# Side-chain recognition between a minibinder and a DUF6471 protein

The target is a DUF6471 domain-containing protein from the Bacteroidota/Chlorobiota group.

Target sequence: MENWNNKAKRLLKSELIKRGITNSDLALLLNRKGIEETKASIDSKISRGSFSASFFLQCLSVIGCNKITIEDYQTNYLLVAEPETIYEKTTNEK

Starting minibinder: GKITNSEMFYLVMSVAGERLGEILASGLPYTDQEILREMRAAARNSLEISAAATPDQAEDYDDIVDIFHDQYLYERAQRAAQ

Modelled complex:
């Protein structure tokens, strides 16, 4: 039911994990850029996936993520041999 | 040498996905929670992952598996709807 909240959660969590960034690290990075956040607030927002688009963009910015793939509905059972066919990152240039 | 966080992410998904595929191919009636538990165990017990990943990376295994499992549930629900 909560498709879009879960999609937002999956996208943000995966980019954090790929960079080795914990929610505590994210709080520190955001605060260094003058964006007031706590680990507890981040935990809650990510768990629900209902965070604002501005929060999402701020997180992507501070972790150095400049593109994401929005078409992650495709599940190919995430076969062991070819993970790149599952989640190719898309540039914003079309 | 040790793998990057991105390589670890996909390796864990690969191991968890292999276990999911085995369960689905078995035809046995697993609940969604049983499937998640099996996928998590596969990642935690994988010799391939433990040989390649650092202890710090291991803290993320359950989250990575949860991401994949949630994606599987979503795709299954989408197929059931249309």
């Amino acid at each position: 039911m909560e498709n879009w909240n879960n999609k937002a959660k999956r996208l943000l969590k995966s980019e954090l994990i790929k960079r080795g960034i914990t929610n505590s690290d994210l709080a520190l990075l955001l605060n260094r850029k003058g964006i007031e956040e706590t680990k507890a607030s981040i935990d809650s927002k990510i768990s629900r996936g209902s965070f604002s688009a501005s929060f999402f963009l701020q997180c992507l910015s501070v972790i150095g993520c400049n593109k994401i793939t929005i078409e992650d509905y495709q599940t190919n059972y995430l076969l062991v041999a070819e993970p790149e066919t599952i989640y190719e990152k898309t540039t914003n240039e079309k | 040498g040790k793998i990057t966080n991105s390589e670890m992410f996909y390796l864990v998904m690969s191991v968890a996905g292999e276990r999911l595929g085995e369960i689905l191919a078995s035809g046995l009636p697993y609940t969604d929670q049983e499937i998640l538990r099996e996928m998590r165990a596969a990642a935690r017990n994988s010799l391939e992952i433990s040989a390649a990943a650092t202890p710090d990376q291991a803290e993320d295994y359950d989250d990575i598996v949860d991401i994949f499992h949630d994606q599987y549930l979503y795709e299954r629900a989408q197929r059931a709807a249309q």

All structures and effects on binding described here are computed predictions, not measurements.

## Round 1: G17M, E18W, D63Y

The predicted affinity of the G17M, E18W, D63Y variant sinks far below that of the starting design, which remains the current lead. Binder D63, in helix 4, forms a salt bridge with target K13 that a neutral tyrosine cannot keep. In binder helix 1, G17 only grazes target Y77 and E18 has no stable partner. The variant cannot be placed reliably on the target, and the lost charge cannot be separated from the added bulk as a cause.

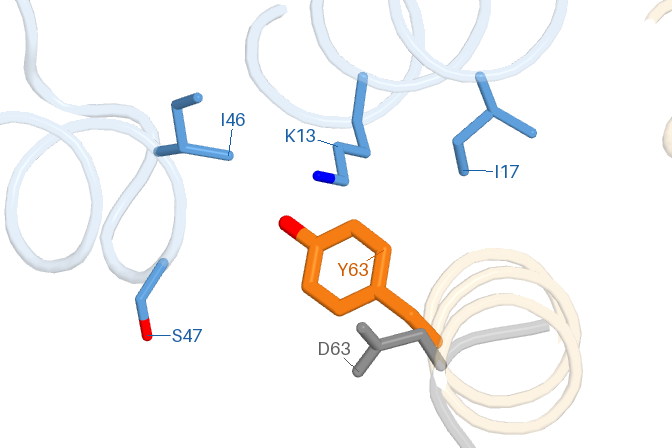
D63Y near target K13, I17, I46 and S47, with the old side chain gray, the new one orange and target residues blue. These views use one predicted model apiece and draw its polar contacts as dashes; the discussion ignores those that don't recur across predictions.

## Round 2: S14N, D60E, I67A

Bearing S14N, D60E and I67A, the binder is predicted to bind far less strongly. In helix 4, I67 lies against target R10, K13 and S14, and D60 against target I17; the binder's own S14 makes no lasting contact. No dependable complex emerges. Trimming isoleucine to alanine plausibly removes important nonpolar packing, although that mutation is not tested alone.

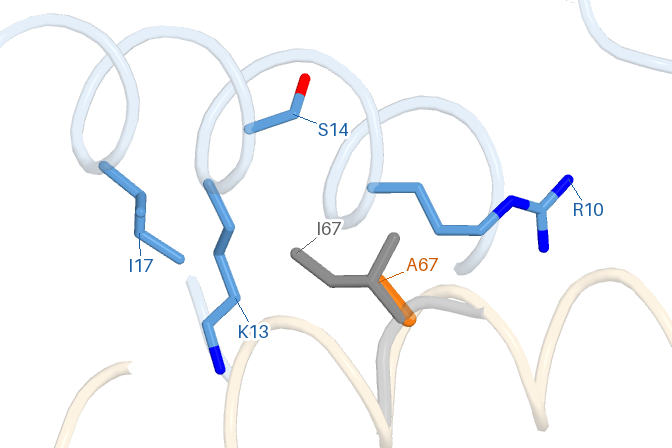
I67A, overlaid on the earlier design's pose, with target R10, K13, S14 and I17.

## Round 3: F9G

F9G sharply reduces predicted binding. The phenylalanine, in binder helix 1, covers target S14, I17 and K18, and without it the binding mode is uncertain. Glycine offers no side chain to this patch and also favors helices poorly, so both effects may contribute.

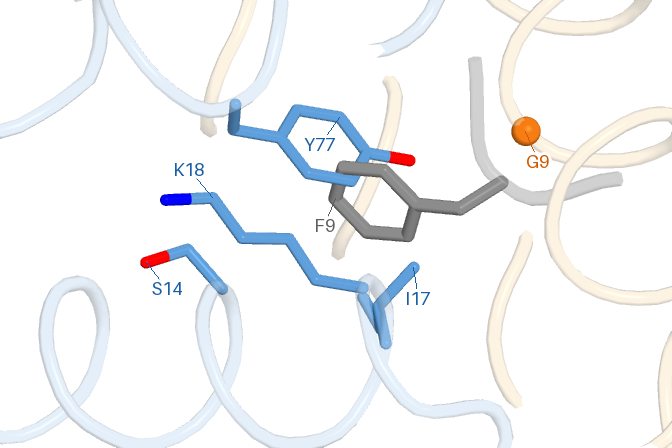
F9G with target S14, I17, K18 and Y77.

## Round 4: F68P

For the F68P variant, computed affinity declines steeply. Binder F68 rests against target Y77, whereas the variant has no well-defined placement. Proline removes the aromatic ring and lacks the amide hydrogen needed for helical bonding, so it probably disturbs helix 4 as well.

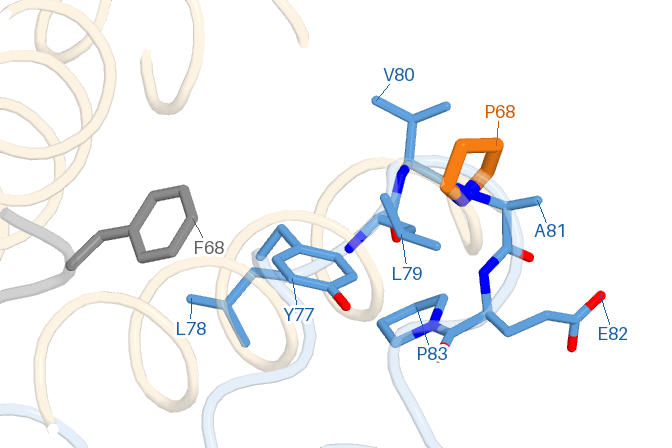
F68P, superimposed on the earlier design's pose, with target residues Y77 through P83.

## Round 5: N5E

With N5E, the binder is expected to bind much less tightly. N5, in helix 1, sits against target K18. A glutamate might seem a natural partner for that lysine, yet no reliable complex is predicted, and the contacts do not explain the loss.

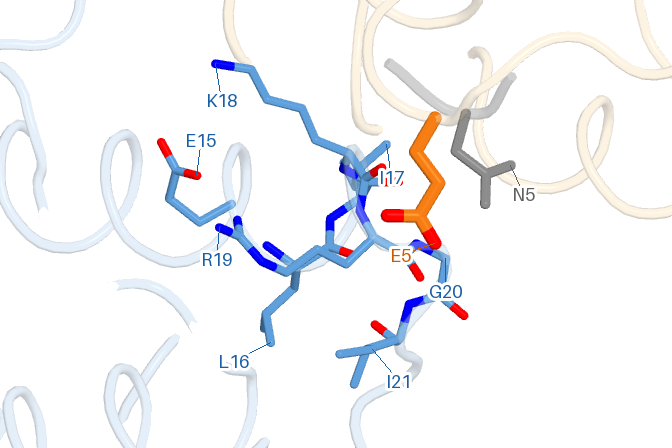
N5E, laid onto the earlier design's pose, near target I17, K18 and R19.

## Round 6: S6E

The S6E variant's predicted affinity rises above that of the starting design, making it the current lead. Binder S6, in helix 1, only brushes target K18. E6 packs against that lysine and shares a backbone-to-backbone hydrogen bond with it, while binder D70 gains packing on target R10.

The longer side chain probably supplies more contact surface, and its charge may suit the basic surroundings. Glutamate fares very differently one position earlier, so charge complementarity seems to depend on exact placement.

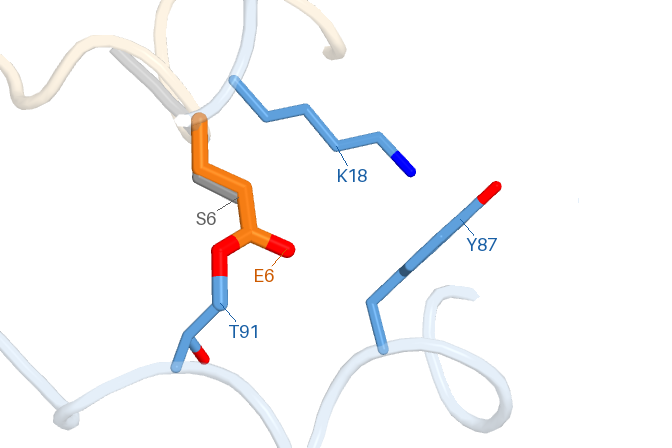
S6E with target K18, Y87 and T91.

## Round 7: F9R

Carrying F9R, the binder is modelled as binding far less strongly than the current lead. No convincing arrangement replaces the ring's packing on target S14, I17 and K18. Arginine is large and comfortable in helices, yet it fares poorly just as glycine does, suggesting that the site needs a nonpolar surface of suitable shape.

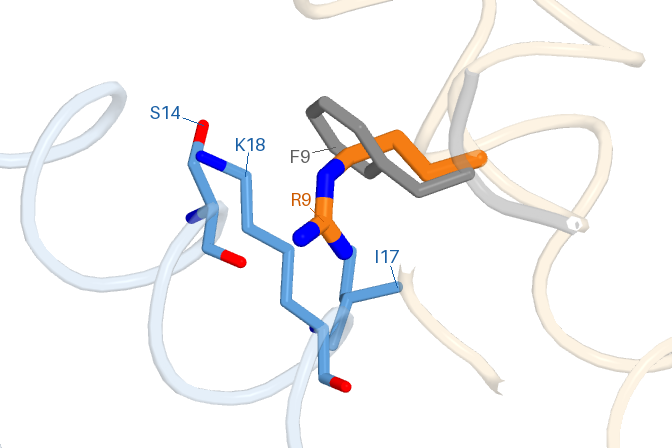
F9R, overlaid on the earlier design's pose, with target S14, I17 and K18.

## Round 8: E6Q, Q71L, Y72F

Together, E6Q, Q71L and Y72F reduce predicted binding, and the current lead is kept. The binder shifts, and its Q6 retains only a glancing contact with target K18, without the backbone hydrogen bond. In helix 4, position 71 moves from target Y73 to R10, and position 72 loses its contact with target Y77. Any of these changes could account for the decline.

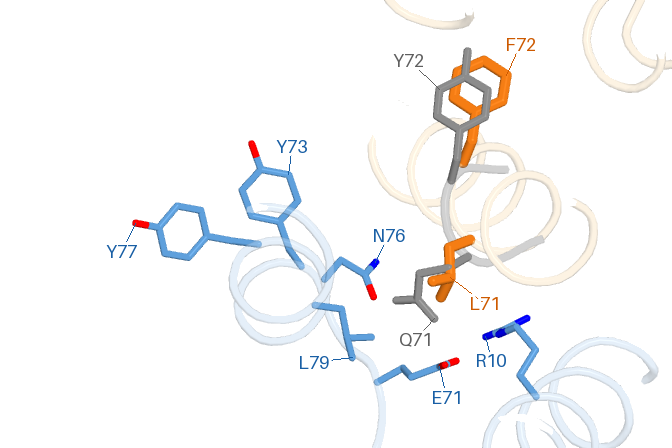
Q71L and Y72F near target R10, Y73 and Y77.

## Round 9: Y74E

For the Y74E variant, computed affinity improves, and the mutation joins S6E in the current lead. Binder Y74, in helix 4, leans on target E2 and Y73. Glutamate instead forms salt bridges with target K7 and R10, and as the binder repositions, its Q78 reaches target E2. Pairing with the basic residues apparently outweighs both the lost aromatic packing and the nearby negative charge of E2.

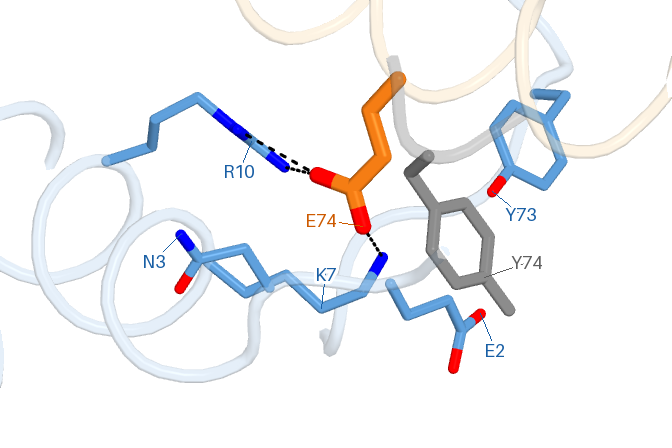
Y74E with target E2, N3, K7, R10 and Y73.

## Round 10: S14R, D56R, F68L

With S14R, D56R and F68L, the binder is expected to bind more tightly, and all three are carried forward. The arginines are peripheral: R14 skims target N76 as serine did, and R56 comes just within reach of target G20 and T22. Binder position 68 keeps target Y77 and exchanges T75 for Y73.

In the adjusted pose, binder N5 meets target R19, binder F9 meets target Y73, and binder Y10 hydrogen-bonds to target E71. The smaller leucine may permit this closer fit, but no mutation can be credited individually.

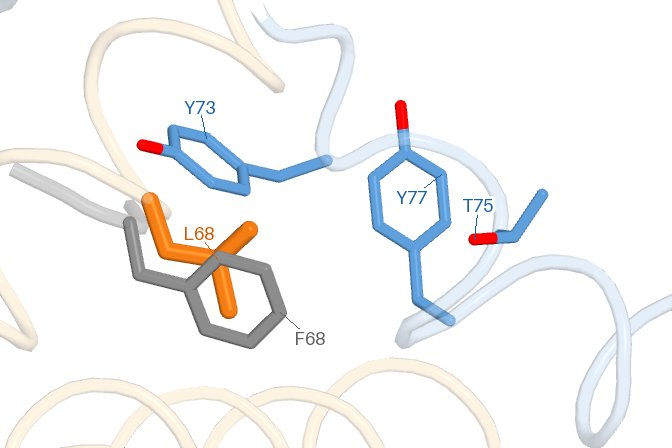
F68L with target Y73, T75 and Y77.

## Round 11: D63Y, Y72F, E74K

The modelled affinity of the D63Y, Y72F, E74K variant falls far below that of the current lead. Binder K74 pairs with target E2, but gives up the salt bridges to target K7 and R10 and brings a positive charge near K7. Binder Y63 packs against target K13 and I17 in place of a salt bridge, and F72 loses target Y77.

Helix 1 also loses contacts, including the hydrogen bond from Y10 to target E71. Poorer charge matching is a likely contributor.

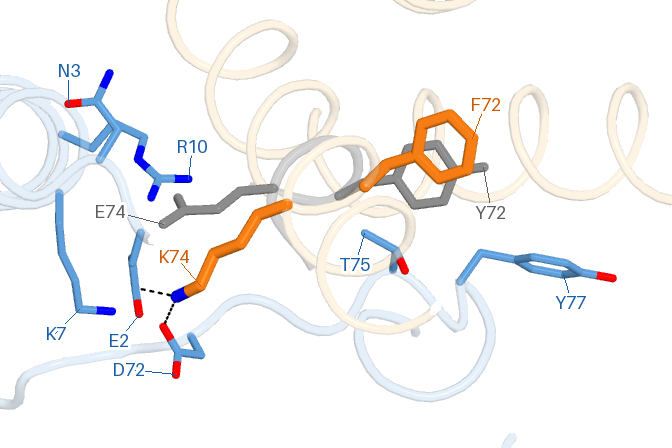
E74K and Y72F near target E2, K7, R10 and Y77.

## Round 12: E75R

Bearing E75R, the binder is predicted to bind with about the same strength, and the mutation is not adopted. E75, in helix 4, touches target Q74 and hydrogen-bonds to target Y77, but lies near the like-charged target D72. Arginine turns to target L78 and a salt bridge with E82.

As the binder shifts, its Y10, M13 and R14 settle on target Y77, while helix 1 gives up contacts with target Y73 and E71. The gains and losses appear to cancel.

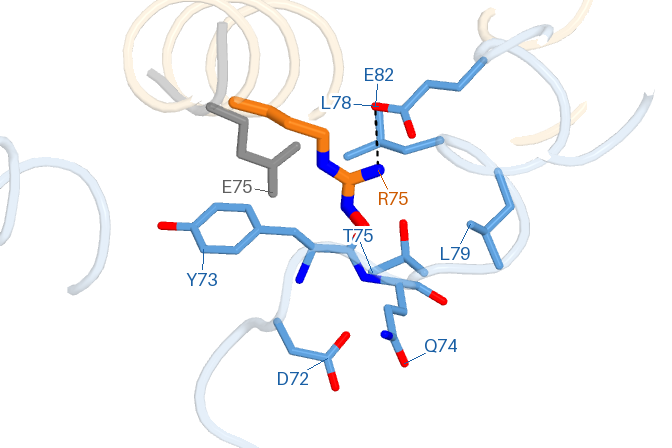
E75R near target D72, Q74, L78 and E82.

## Round 13: F9L, E18T, D60L

The combination of F9L, E18T and D60L greatly reduces predicted binding. In the current lead, F9 spans target S14, I17, K18 and Y73, E18 touches target V80, and D60 touches target I17. The variant yields no trustworthy pose. Leucine may be a poor substitute for the flat ring despite being hydrophobic, although the accompanying mutations cloud this inference.

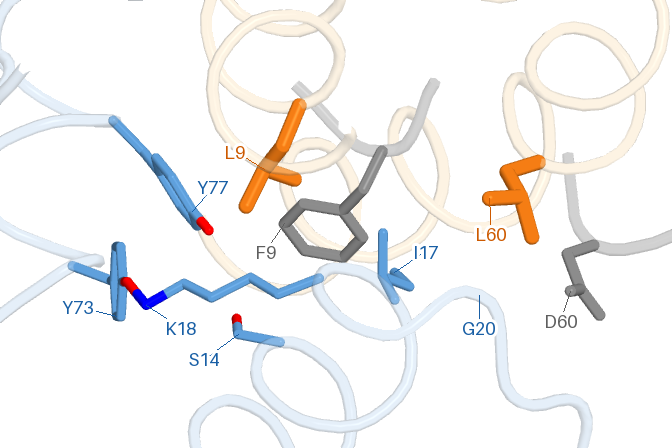
F9L and D60L near target S14, I17, K18 and Y73.

## Round 14: E6K, Y72W, E74R

For the E6K, Y72W, E74R variant, computed affinity drops sharply. Binder K6 keeps the backbone hydrogen bond to target K18 but loses the packing, and W72 finds no steady partner. Binder R74 forms salt bridges with target E2 and D72 while lying close to the positive K7 and R10.

The binder moves, detaching its L20 and L24 from target Y77 and A81. As in round 11, new salt bridges do not seem to compensate for placing a cation beside the basic patch.

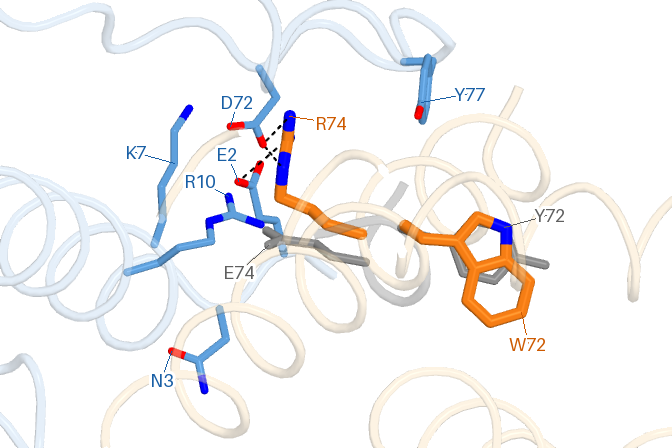
E74R and Y72W near target E2, K7, R10, D72 and Y77.

## Round 15: F9V, L24R, D63G

With F9V, L24R and D63G, the binder is expected to bind much less tightly. These mutations remove the ring at binder position 9, put a charge where L24 meets target A81, and delete the carboxylate that pairs with target K13. The resulting complex is too uncertain to interpret. The outcome matches the other F9 replacements, though each mutation may contribute.

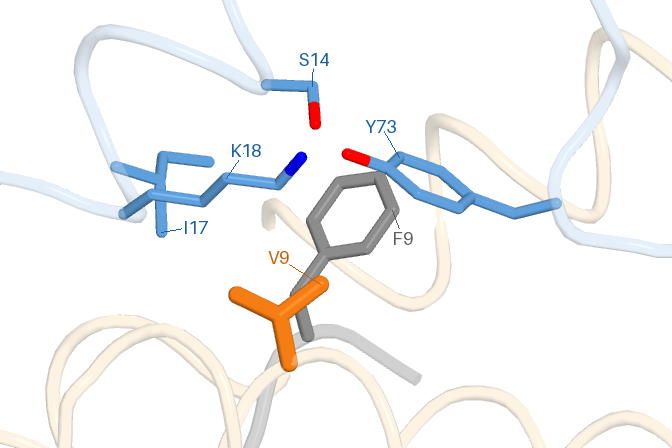
F9V with target S14, I17, K18 and Y73.

## Round 16: L47P, I64V, E74D

The predicted affinity of the L47P, I64V, E74D variant rises above that of the current lead, which it replaces. Binder position 47, in helix 3, has no steady target contact before or after, and V64 preserves the packing on target I17. The shorter D74 keeps the salt bridge to target R10 and trades K7 for packing and a hydrogen bond with target N6.

Binder D70 gains a salt bridge to target K9, and binder Q71 swaps packing on target Y73 for a hydrogen bond to Y77. Binder N5 loses target R19, and binder D63 loses its salt bridge to target K13. The rearranged polar network may explain the gain, but the mutations' separate effects are unknown.

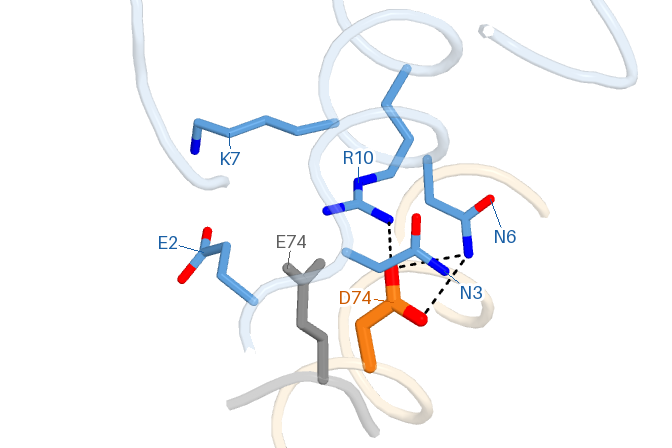
E74D with target E2, N3, N6, K7 and R10.

## What the predictions favor

The best design overall is the round 16 variant, carrying S6E, S14R, L47P, D56R, I64V, F68L and Y74D relative to the start. It ranks far above the starting design, and its interface is predicted with confidence.

Final sequence: GKITNEEMFYLVMRVAGERLGEILASGLPYTDQEILREMRAAARNSPEISAAATPRQAEDYDDVVDILHDQYLDERAQRAAQ

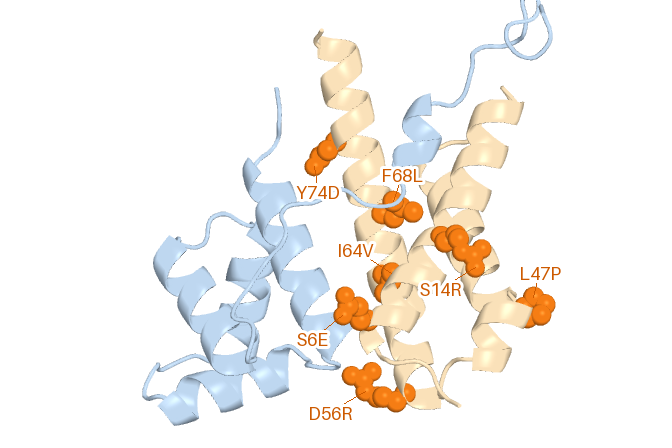
The whole final complex, with the target pale blue, the binder pale orange and side chains that differ from the start as orange spheres.

Binder helices 1 and 4 carry the interface. On helix 1, the predictions favor phenylalanine at position 9, against target S14, I17, K18 and Y73. They also favor asparagine at 5 and glutamate at 6 beside target K18, while the retained Y10 hydrogen-bonds to target K18 and E71.

On helix 4, they favor an acidic residue at 74, which joins D70 in facing the basic patch around target R10. The best design also places aliphatic side chains at 64, 67 and 68 across target I17 and Y73, and keeps its Q71 and Y72 against target Y77.

Single mutations argue against glycine or arginine at binder position 9, glutamate at 5 and proline at 68. With less certainty, because they occur only in combinations, the predictions also disfavor an aliphatic residue at 9, alanine at 67, replacement of Y72, and a positive charge at 6 or 74.